# Fitting a minibinder to an SCP2 domain

The target is an SCP2 domain-containing protein from an Acidimicrobiia bacterium, possibly just one domain of it. Its binding site is mostly helical, with a short piece of strand and a loop, and mixes nonpolar, polar and charged side chains.

Target sequence: MRDPQYRRGLVLEYLSDEWIQEADAALEASGLRAPDGERFAVEQRVGEVVFHMVFDSSGVSVRTGAASDPAVVFCQSWDTAVAIAQGEQSAEEAVLNGEITFEGDPMALLSHRRLLAHAEDVFADVRARTAWDT

Starting minibinder, 74 residues: DEEEEEDDEDEKKEKKRRKLEQKEVLEYIRKEHKSSDKTDEELREIYKKAYKKYKHVFSEKEILSLFLAVVFKN

This is the structural model for those sequences.
């Protein structure tokens, strides 16, 4: 039924400290990293939750809290983030409706778009073990 | 009563028009972006073209948001 690598039977609450720790472990295991000499951070504000990702040549991490020097801060409500994560609404649709906003310079992320997309794929595995709200 | 109904209908018509205009900007950006991997310079040129074409309808931030929606979907 489950493959040998699936060792966790626990359901994680979305964006909890445990969820973020698991996402960070998955990013580390993925081997994803930015090119040598490049480093940037992306901050996310989802309702009351704040977390950020750091991309550099040693890897990609995710941690609770604000980034010290984020390239971009993305903001959305909890309901918007959950709807996107559950596939009820696309991120594109949310941007069109003004439900996702940003501060900073998102043009700085363009050269890293494939790396960012791969990081999102890693999150898909964690989302499969996520409790949304009960 | 009739004036409130006309105001509601005008508001719905304006919202529908804005949605159609947003879709036009998105389709423009998708067409320019769709064909292959892009360099940073090529992506910036797509944004500049979209901004120049649509700045009379949308703000810079709105056009940038639409552009980012396309870029980060991939």
């Amino acid at each position: 039924m489950r493959d040998p690598q699936y060792r966790r039977g626990l359901v994680l609450e979305y964006l909890s400290d445990e969820w973020i720790q698991e996402a960070d472990a998955a990013l580390e295991a993925s081997g994803l990293r930015a090119p040598d000499g490049e480093r940037f951070a992306v901050e996310q504000r989802v309702g009351e939750v704040v977390f950020h990702m750091v991309f550099d040549s040693s890897g990609v991490s995710v941690r609770t809290g604000a980034a010290s020097d984020p390239a971009v801060v993305f903001c959305q409500s909890w309901d918007t983030a959950v709807a996107i994560a559950q596939g009820e609404q696309s991120a594109e649709e949310a941007v069109l409706n003004g439900e996702i906003t940003f501060e900073g310079d998102p043009m700085a992320l363009l050269s890293h778009r494939r790396l960012l997309a791969h990081a999102e794929d890693v999150f898909a595995d964690v989302r499969a073990r996520t409790a949304w709200d009960t | 009563d009739e004036e409130e109904e006309e105001d509601d209908e005008d508001e719905k018509k304006e919202k529908k028009r804005r949605k159609l205009e947003q879709k036009e900007v998105l389709e423009y950006i998708r067409k320019e972006h769709k064909s292959s991997d892009k360099t940073d310079e090529e992506l910036r040129e797509i944004y500049k073209k979209a901004y120049k074409k649509y700045k009379h309808v949308f703000s810079e931030k709105e056009i940038l948001s639409l552009f980012l929606a396309v870029v980060f979907k991939n």

All structures and effects on binding described here are computed, and none has been tested by experiment. Each design is made from the running best and compared with it, and mutations carry forward only where stated.

## Helix 1 and the aromatic residues of helix 3

Binder K23, in helix 1, has no steady contact with the target. What does K23I do?

The mutation is predicted to be beneficial and enters the running best. I23 rests against target L96, probably covering nonpolar surface that lysine left exposed.

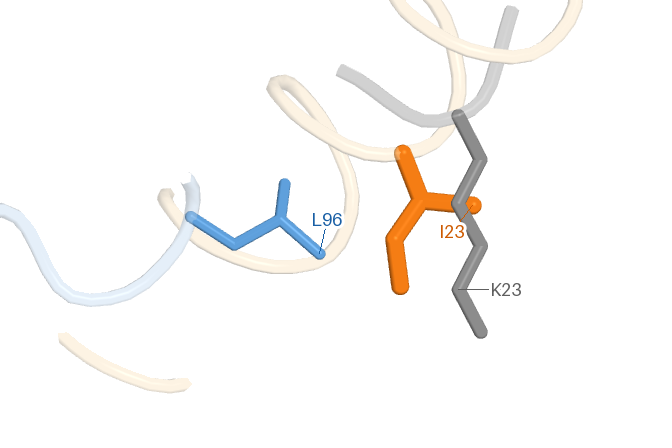
K23I beside target L96, with the old side chain gray, the new one orange and the target's residues blue. The close-ups each come from a single predicted structure, whose polar contacts are dashed; the discussion ignores those that don't recur across predictions.

Binder I23 contacts target L96, L26 grazes target E92 and L96, and F67 lies against target M107 and L110. How do I23W, L26I and F67V fare together?

This design is a far poorer predicted binder, with no reliable placement on the target. Crowding at 23 or loss of the ring at 67 could contribute, but neither is isolated.

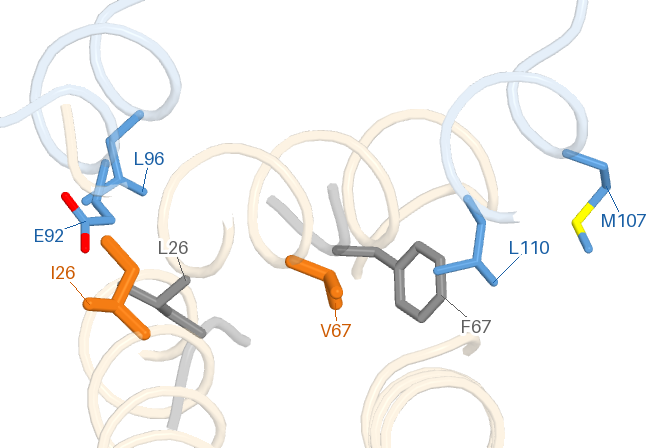
L26I and F67V with target E92, L96, M107 and L110.

Binder I23 meets target L96, the backbone of loop residue K38 hydrogen-bonds to target R113, and F72 contacts target L109, L110, R113 and L116. What follows from I23Y, K38Q and F72Y?

The combination is predicted to be neutral and is not kept. Y23 still meets L96, and Q38 retains the backbone bond, which needs no particular side chain. Y72 keeps only L116. Elsewhere, binder D37 loses a salt bridge to target R114, and binder R44 leaves target M107. The contacts do not explain why these losses cost so little.

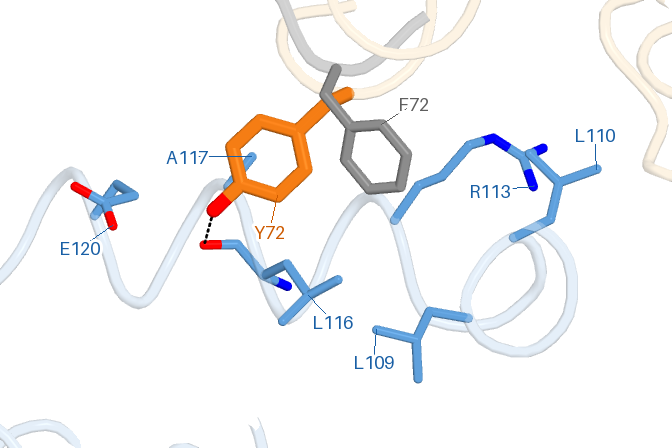
F72Y with target L109, L110, R113 and L116.

## Helix 3 and the target's strand

Binder L64 sits among target F102, P106 and M107. What is the effect of L64F?

It is computed to be unfavorable, and the binding geometry becomes uncertain. A rigid ring may be too bulky for the space leucine fills.

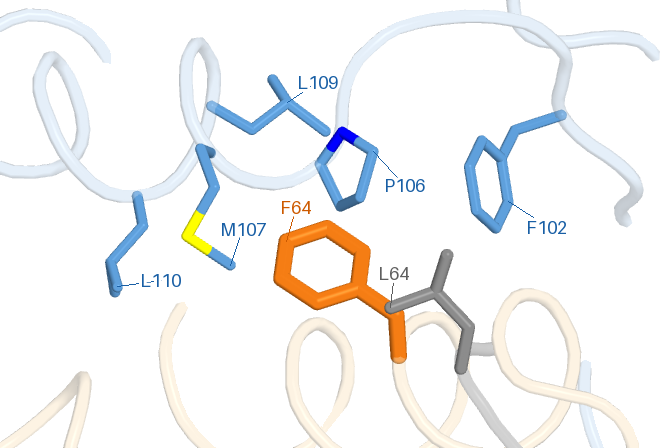
L64F with target F102, P106 and M107.

Binder L66 leans on target L96. How does L66E fare?

The mutation is predicted to be strongly deleterious, and no convincing complex emerges. A likely cause is the cost of stripping water from a charge beside a nonpolar surface.

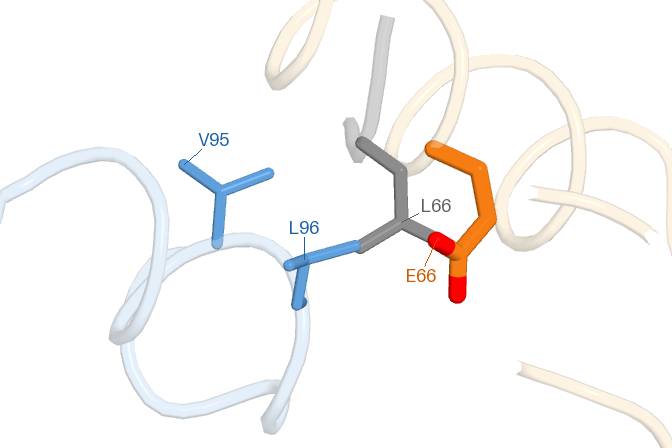
L66E with target V95 and L96.

Binder K61 lies along target F102, hydrogen-bonds to its backbone and forms a salt bridge with target E103. What happens with K61F?

The result is a poorer predicted binder whose position is unresolved. Phenylalanine can make neither polar interaction, which probably accounts for the loss.

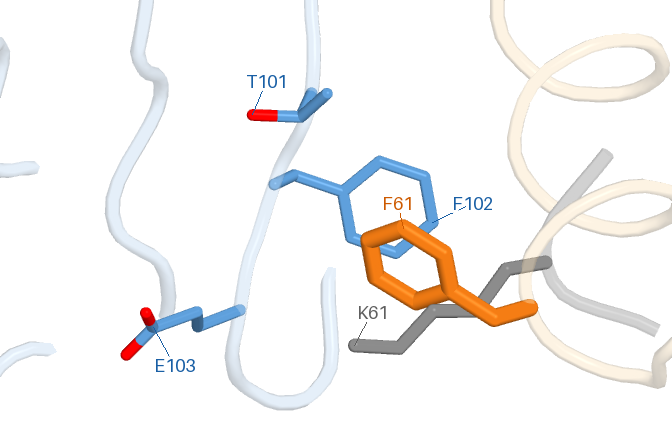
K61F with target T101, F102 and E103.

## Helix 1 along target E92 to N97

Binder Q22 touches target L96 and hydrogen-bonds to its backbone. What does Q22M do?

It is computed to be favorable and joins the running best. M22 keeps the L96 contact without the hydrogen bond, suggesting that a nonpolar side chain suits this spot better than an amide.

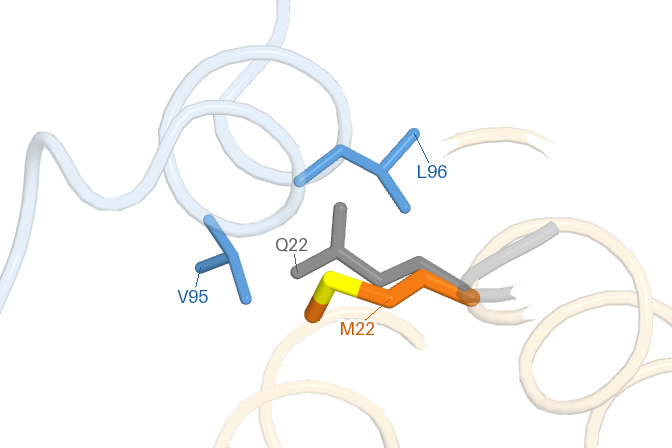
Q22M with target V95 and L96.

Binder K19 hydrogen-bonds to target N97. How does K19A compare?

This mutation is predicted to be deleterious. A19 only brushes target L96, and the missing hydrogen bond is the likely cost.

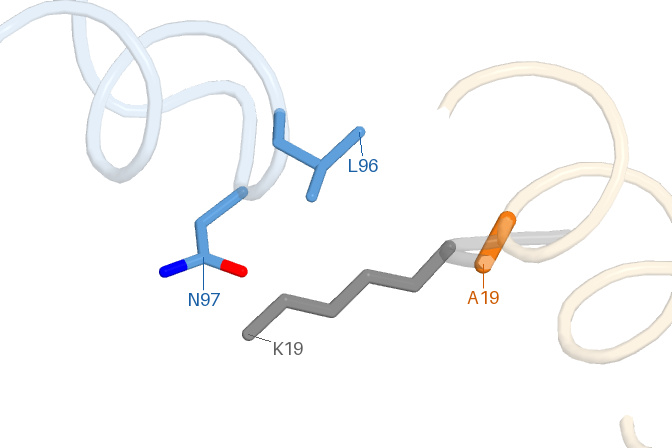
K19A with target L96 and N97.

Binder R30 forms a salt bridge with target E92. What comes of R30K?

The design is a better predicted binder and becomes the running best. K30 makes the same salt bridge, so the contacts leave the gain unexplained.

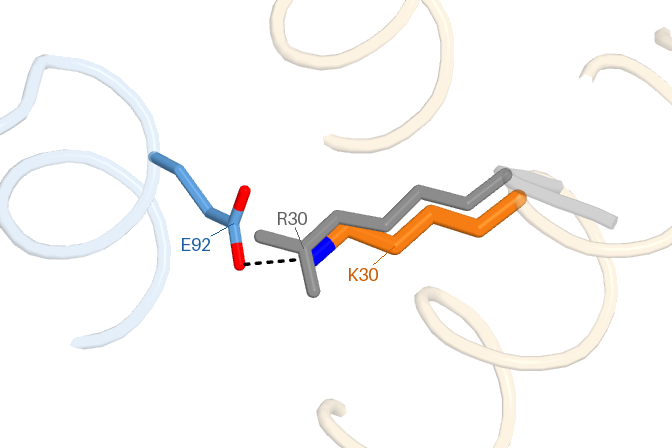
R30K with target E92.

## The end of helix 3 and the surface around target V95

Binder F72 contacts target L109, L110, R113 and L116, while E21 in helix 1 and K73 in the terminal loop have no steady partners. What do E21N, F72L and K73L do?

Together they are computed to be unfavorable. N21 still makes no steady contact, and L73 reaches target A91. However, L72 keeps only L109 and R113, and binder L26 loses target L96. The reduced coverage at 72 is a plausible cause, though the effects cannot be separated.

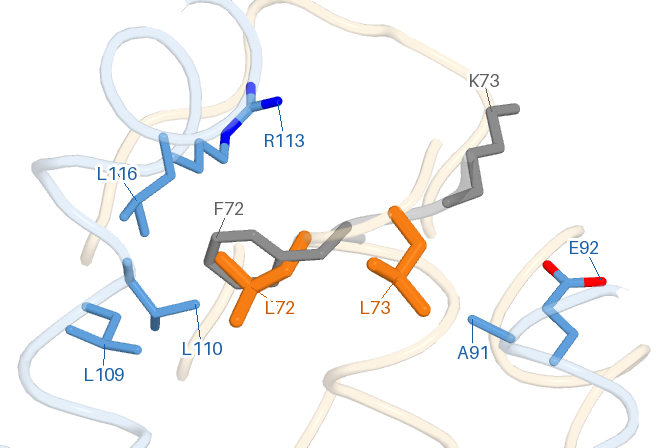
F72L and K73L with target A91, L109, L110, R113 and L116.

In the running best, binder M22 lightly touches target V95 and L96. What is the effect of M22N?

A poorer predicted binder results. N22 hydrogen-bonds to the L96 backbone, while binder F72 loses target L110. As with glutamine, the bond may not repay the cost of partly burying an amide.

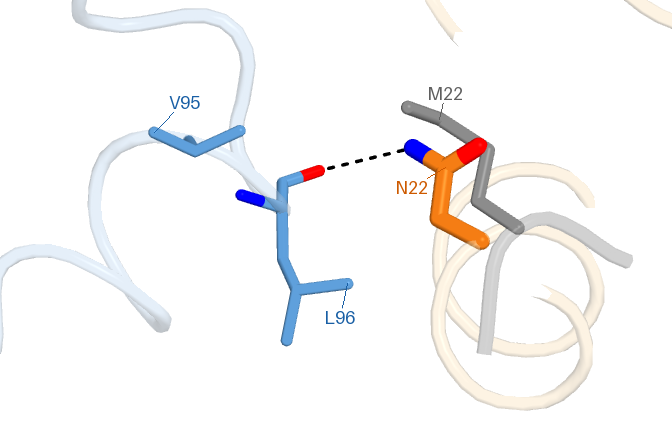
M22N with target V95 and L96.

Binder S65, in helix 3, grazes target V95 and F102. How does S65F fare?

It is predicted to be deleterious. F65 contacts target A91, V95 and F102, but the binder shifts. Its M22 gains target E92, and its F58 and E62 replace I23 and L26 against target L96. Binder K19 also loses its bond to target N97. The ring apparently makes room by displacing helix 1.

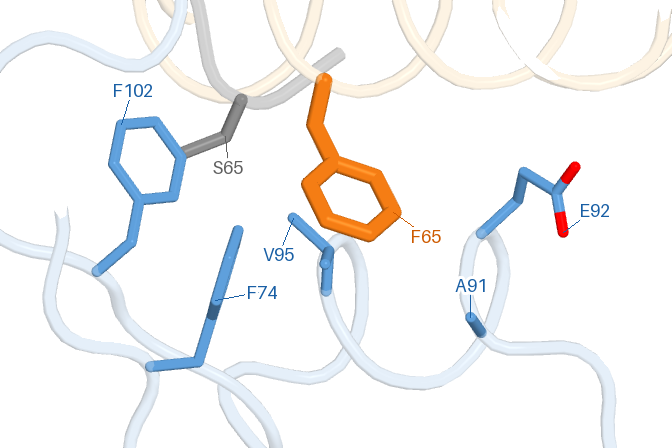
S65F with target F74, A91, E92, V95 and F102.

## Helices 2 and 3

Binder E45, in helix 2, has no steady target contact. What does E45A do?

The mutation is predicted to be neutral and is not carried forward. Binder R44 gains a hydrogen bond to the backbone of target M107, but A45 remains outside the interface, which probably explains the indifference.

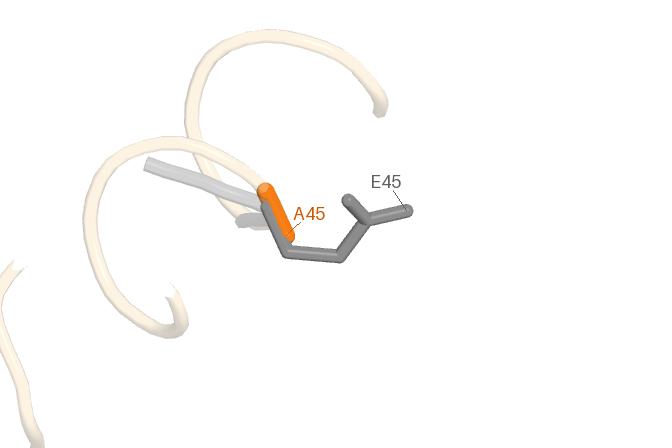
E45A, with no target residue close enough to be drawn.

Binder F67 meets target M107 and L110, A69 meets target V95, and F72 spans target L109, L110, R113 and L116. What follows from F67I, A69W and F72D?

The set is computed to be highly unfavorable, leaving no dependable bound arrangement. Lost aromatic contacts, bulk at 69 and a charge facing leucines could each contribute.

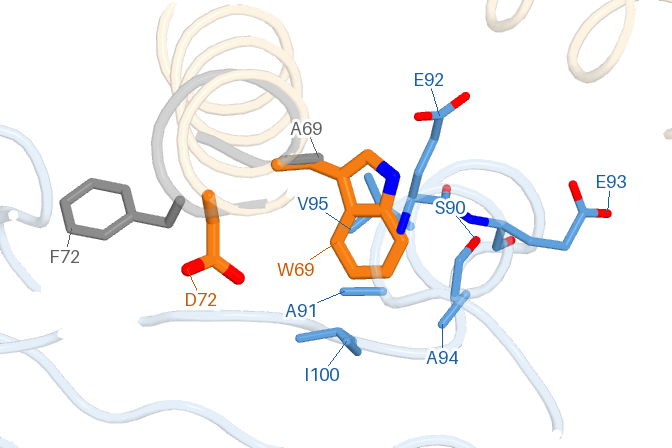
F72D and A69W laid onto the earlier design's pose, with target S90 to V95 and I100.

Binder L64 still sits among target F102, P106 and M107. What does L64F do in the present running best?

Here it is predicted to be strongly deleterious, and again the binder cannot be placed with confidence. Losses in both backgrounds support the idea that space is limited.

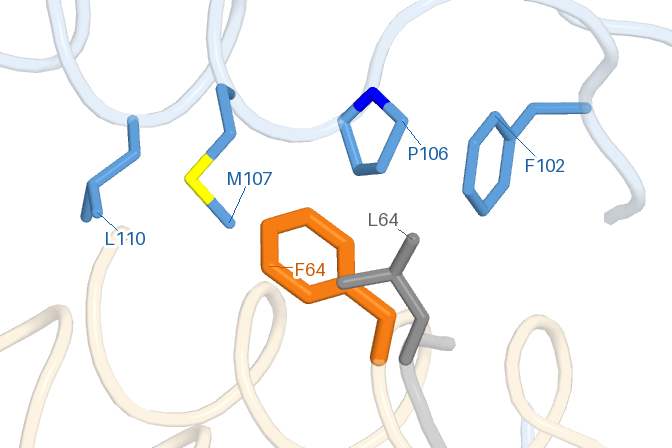
L64F with target F102, P106, M107 and L110.

Binder L66 now contacts target V95 and L96. How does L66M compare?

The design is a poorer predicted binder. M66 only skims V95, although binder M22 gains firmer contact with that residue. Flexible methionine may fit less snugly here than a branched side chain.

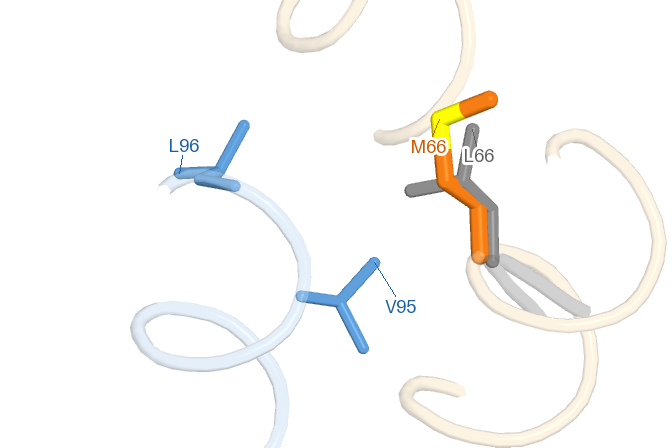
L66M with target V95 and L96.

Binder Y47, in helix 2, just reaches target M107. What happens with Y47W?

This change is predicted to be neutral, so the running best stands. W47 lies more fully against M107, suggesting that extra contact there is not enough by itself.

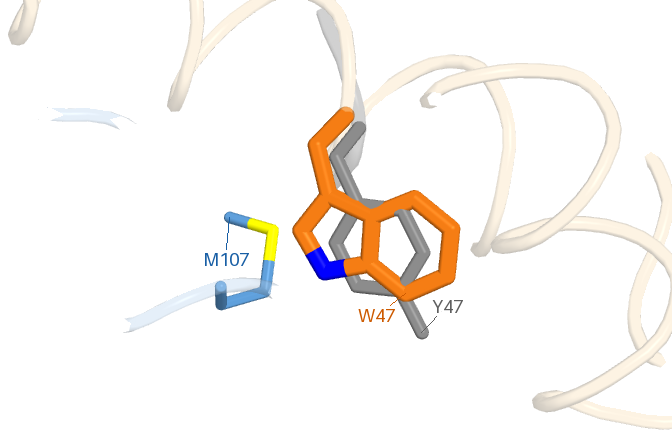
Y47W with target M107.

Binder Y47 grazes target M107, loop residue F58 has no steady partner, and L66 contacts target V95 and L96. What do Y47H, F58L and L66V do?

The combination is computed to be favorable, and all three enter the running best. H47 settles against M107, L58 makes no steady contact, and V66 only brushes V95 and L96, while binder M22 closes on V95. The smaller valine may let its neighbors fit better, but no single mutation can take the credit.

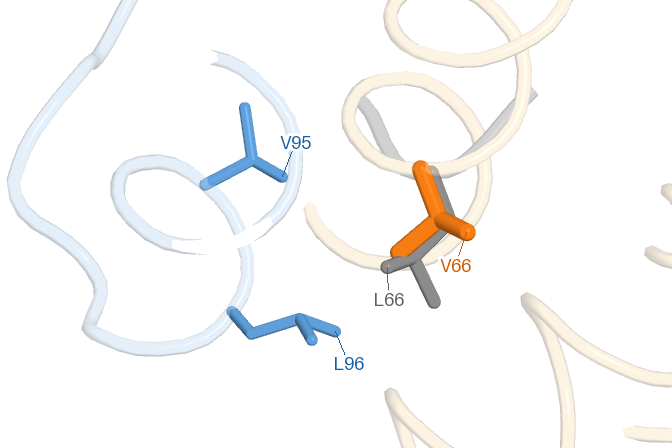
L66V with target V95 and L96.

## The whole interface

The overall best design carries Q22M, K23I, R30K, Y47H, F58L and L66V. It is a far better predicted binder than the start, and its interface is modeled with confidence.

Final sequence: DEEEEEDDEDEKKEKKRRKLEMIEVLEYIKKEHKSSDKTDEELREIHKKAYKKYKHVLSEKEILSVFLAVVFKN

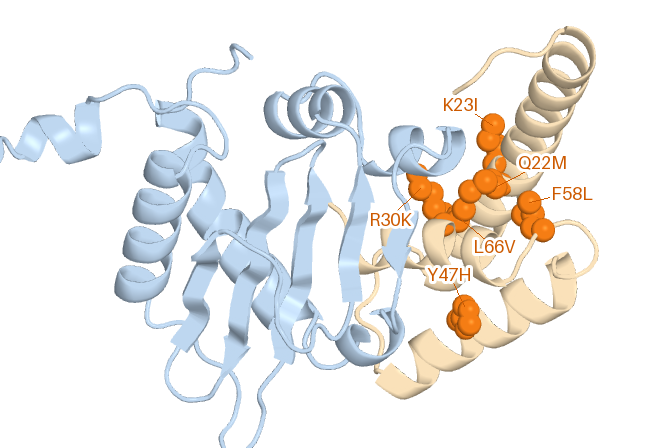
The final complex, with the target pale blue, the binder pale orange and side chains that differ from the start as orange spheres.

The predictions favor nonpolar side chains around target V95 and L96: methionine at binder position 22, isoleucine at 23, and a branched residue at 66, either leucine or, alongside H47 and L58, valine. Across the surface from target F102 to L116, they favor keeping binder L64 and probably F67 and F72, although those rings change only in combined designs.

Flanking this nonpolar core, the predictions favor lysines with polar partners: binder K19 with target N97, K30 with target E92, and K61 with target E103 and the F102 backbone. They disfavor phenylalanine at 61, 64 or 65, glutamate or methionine at 66, amides at 22, and new contacts gained by pushing the binder out of position.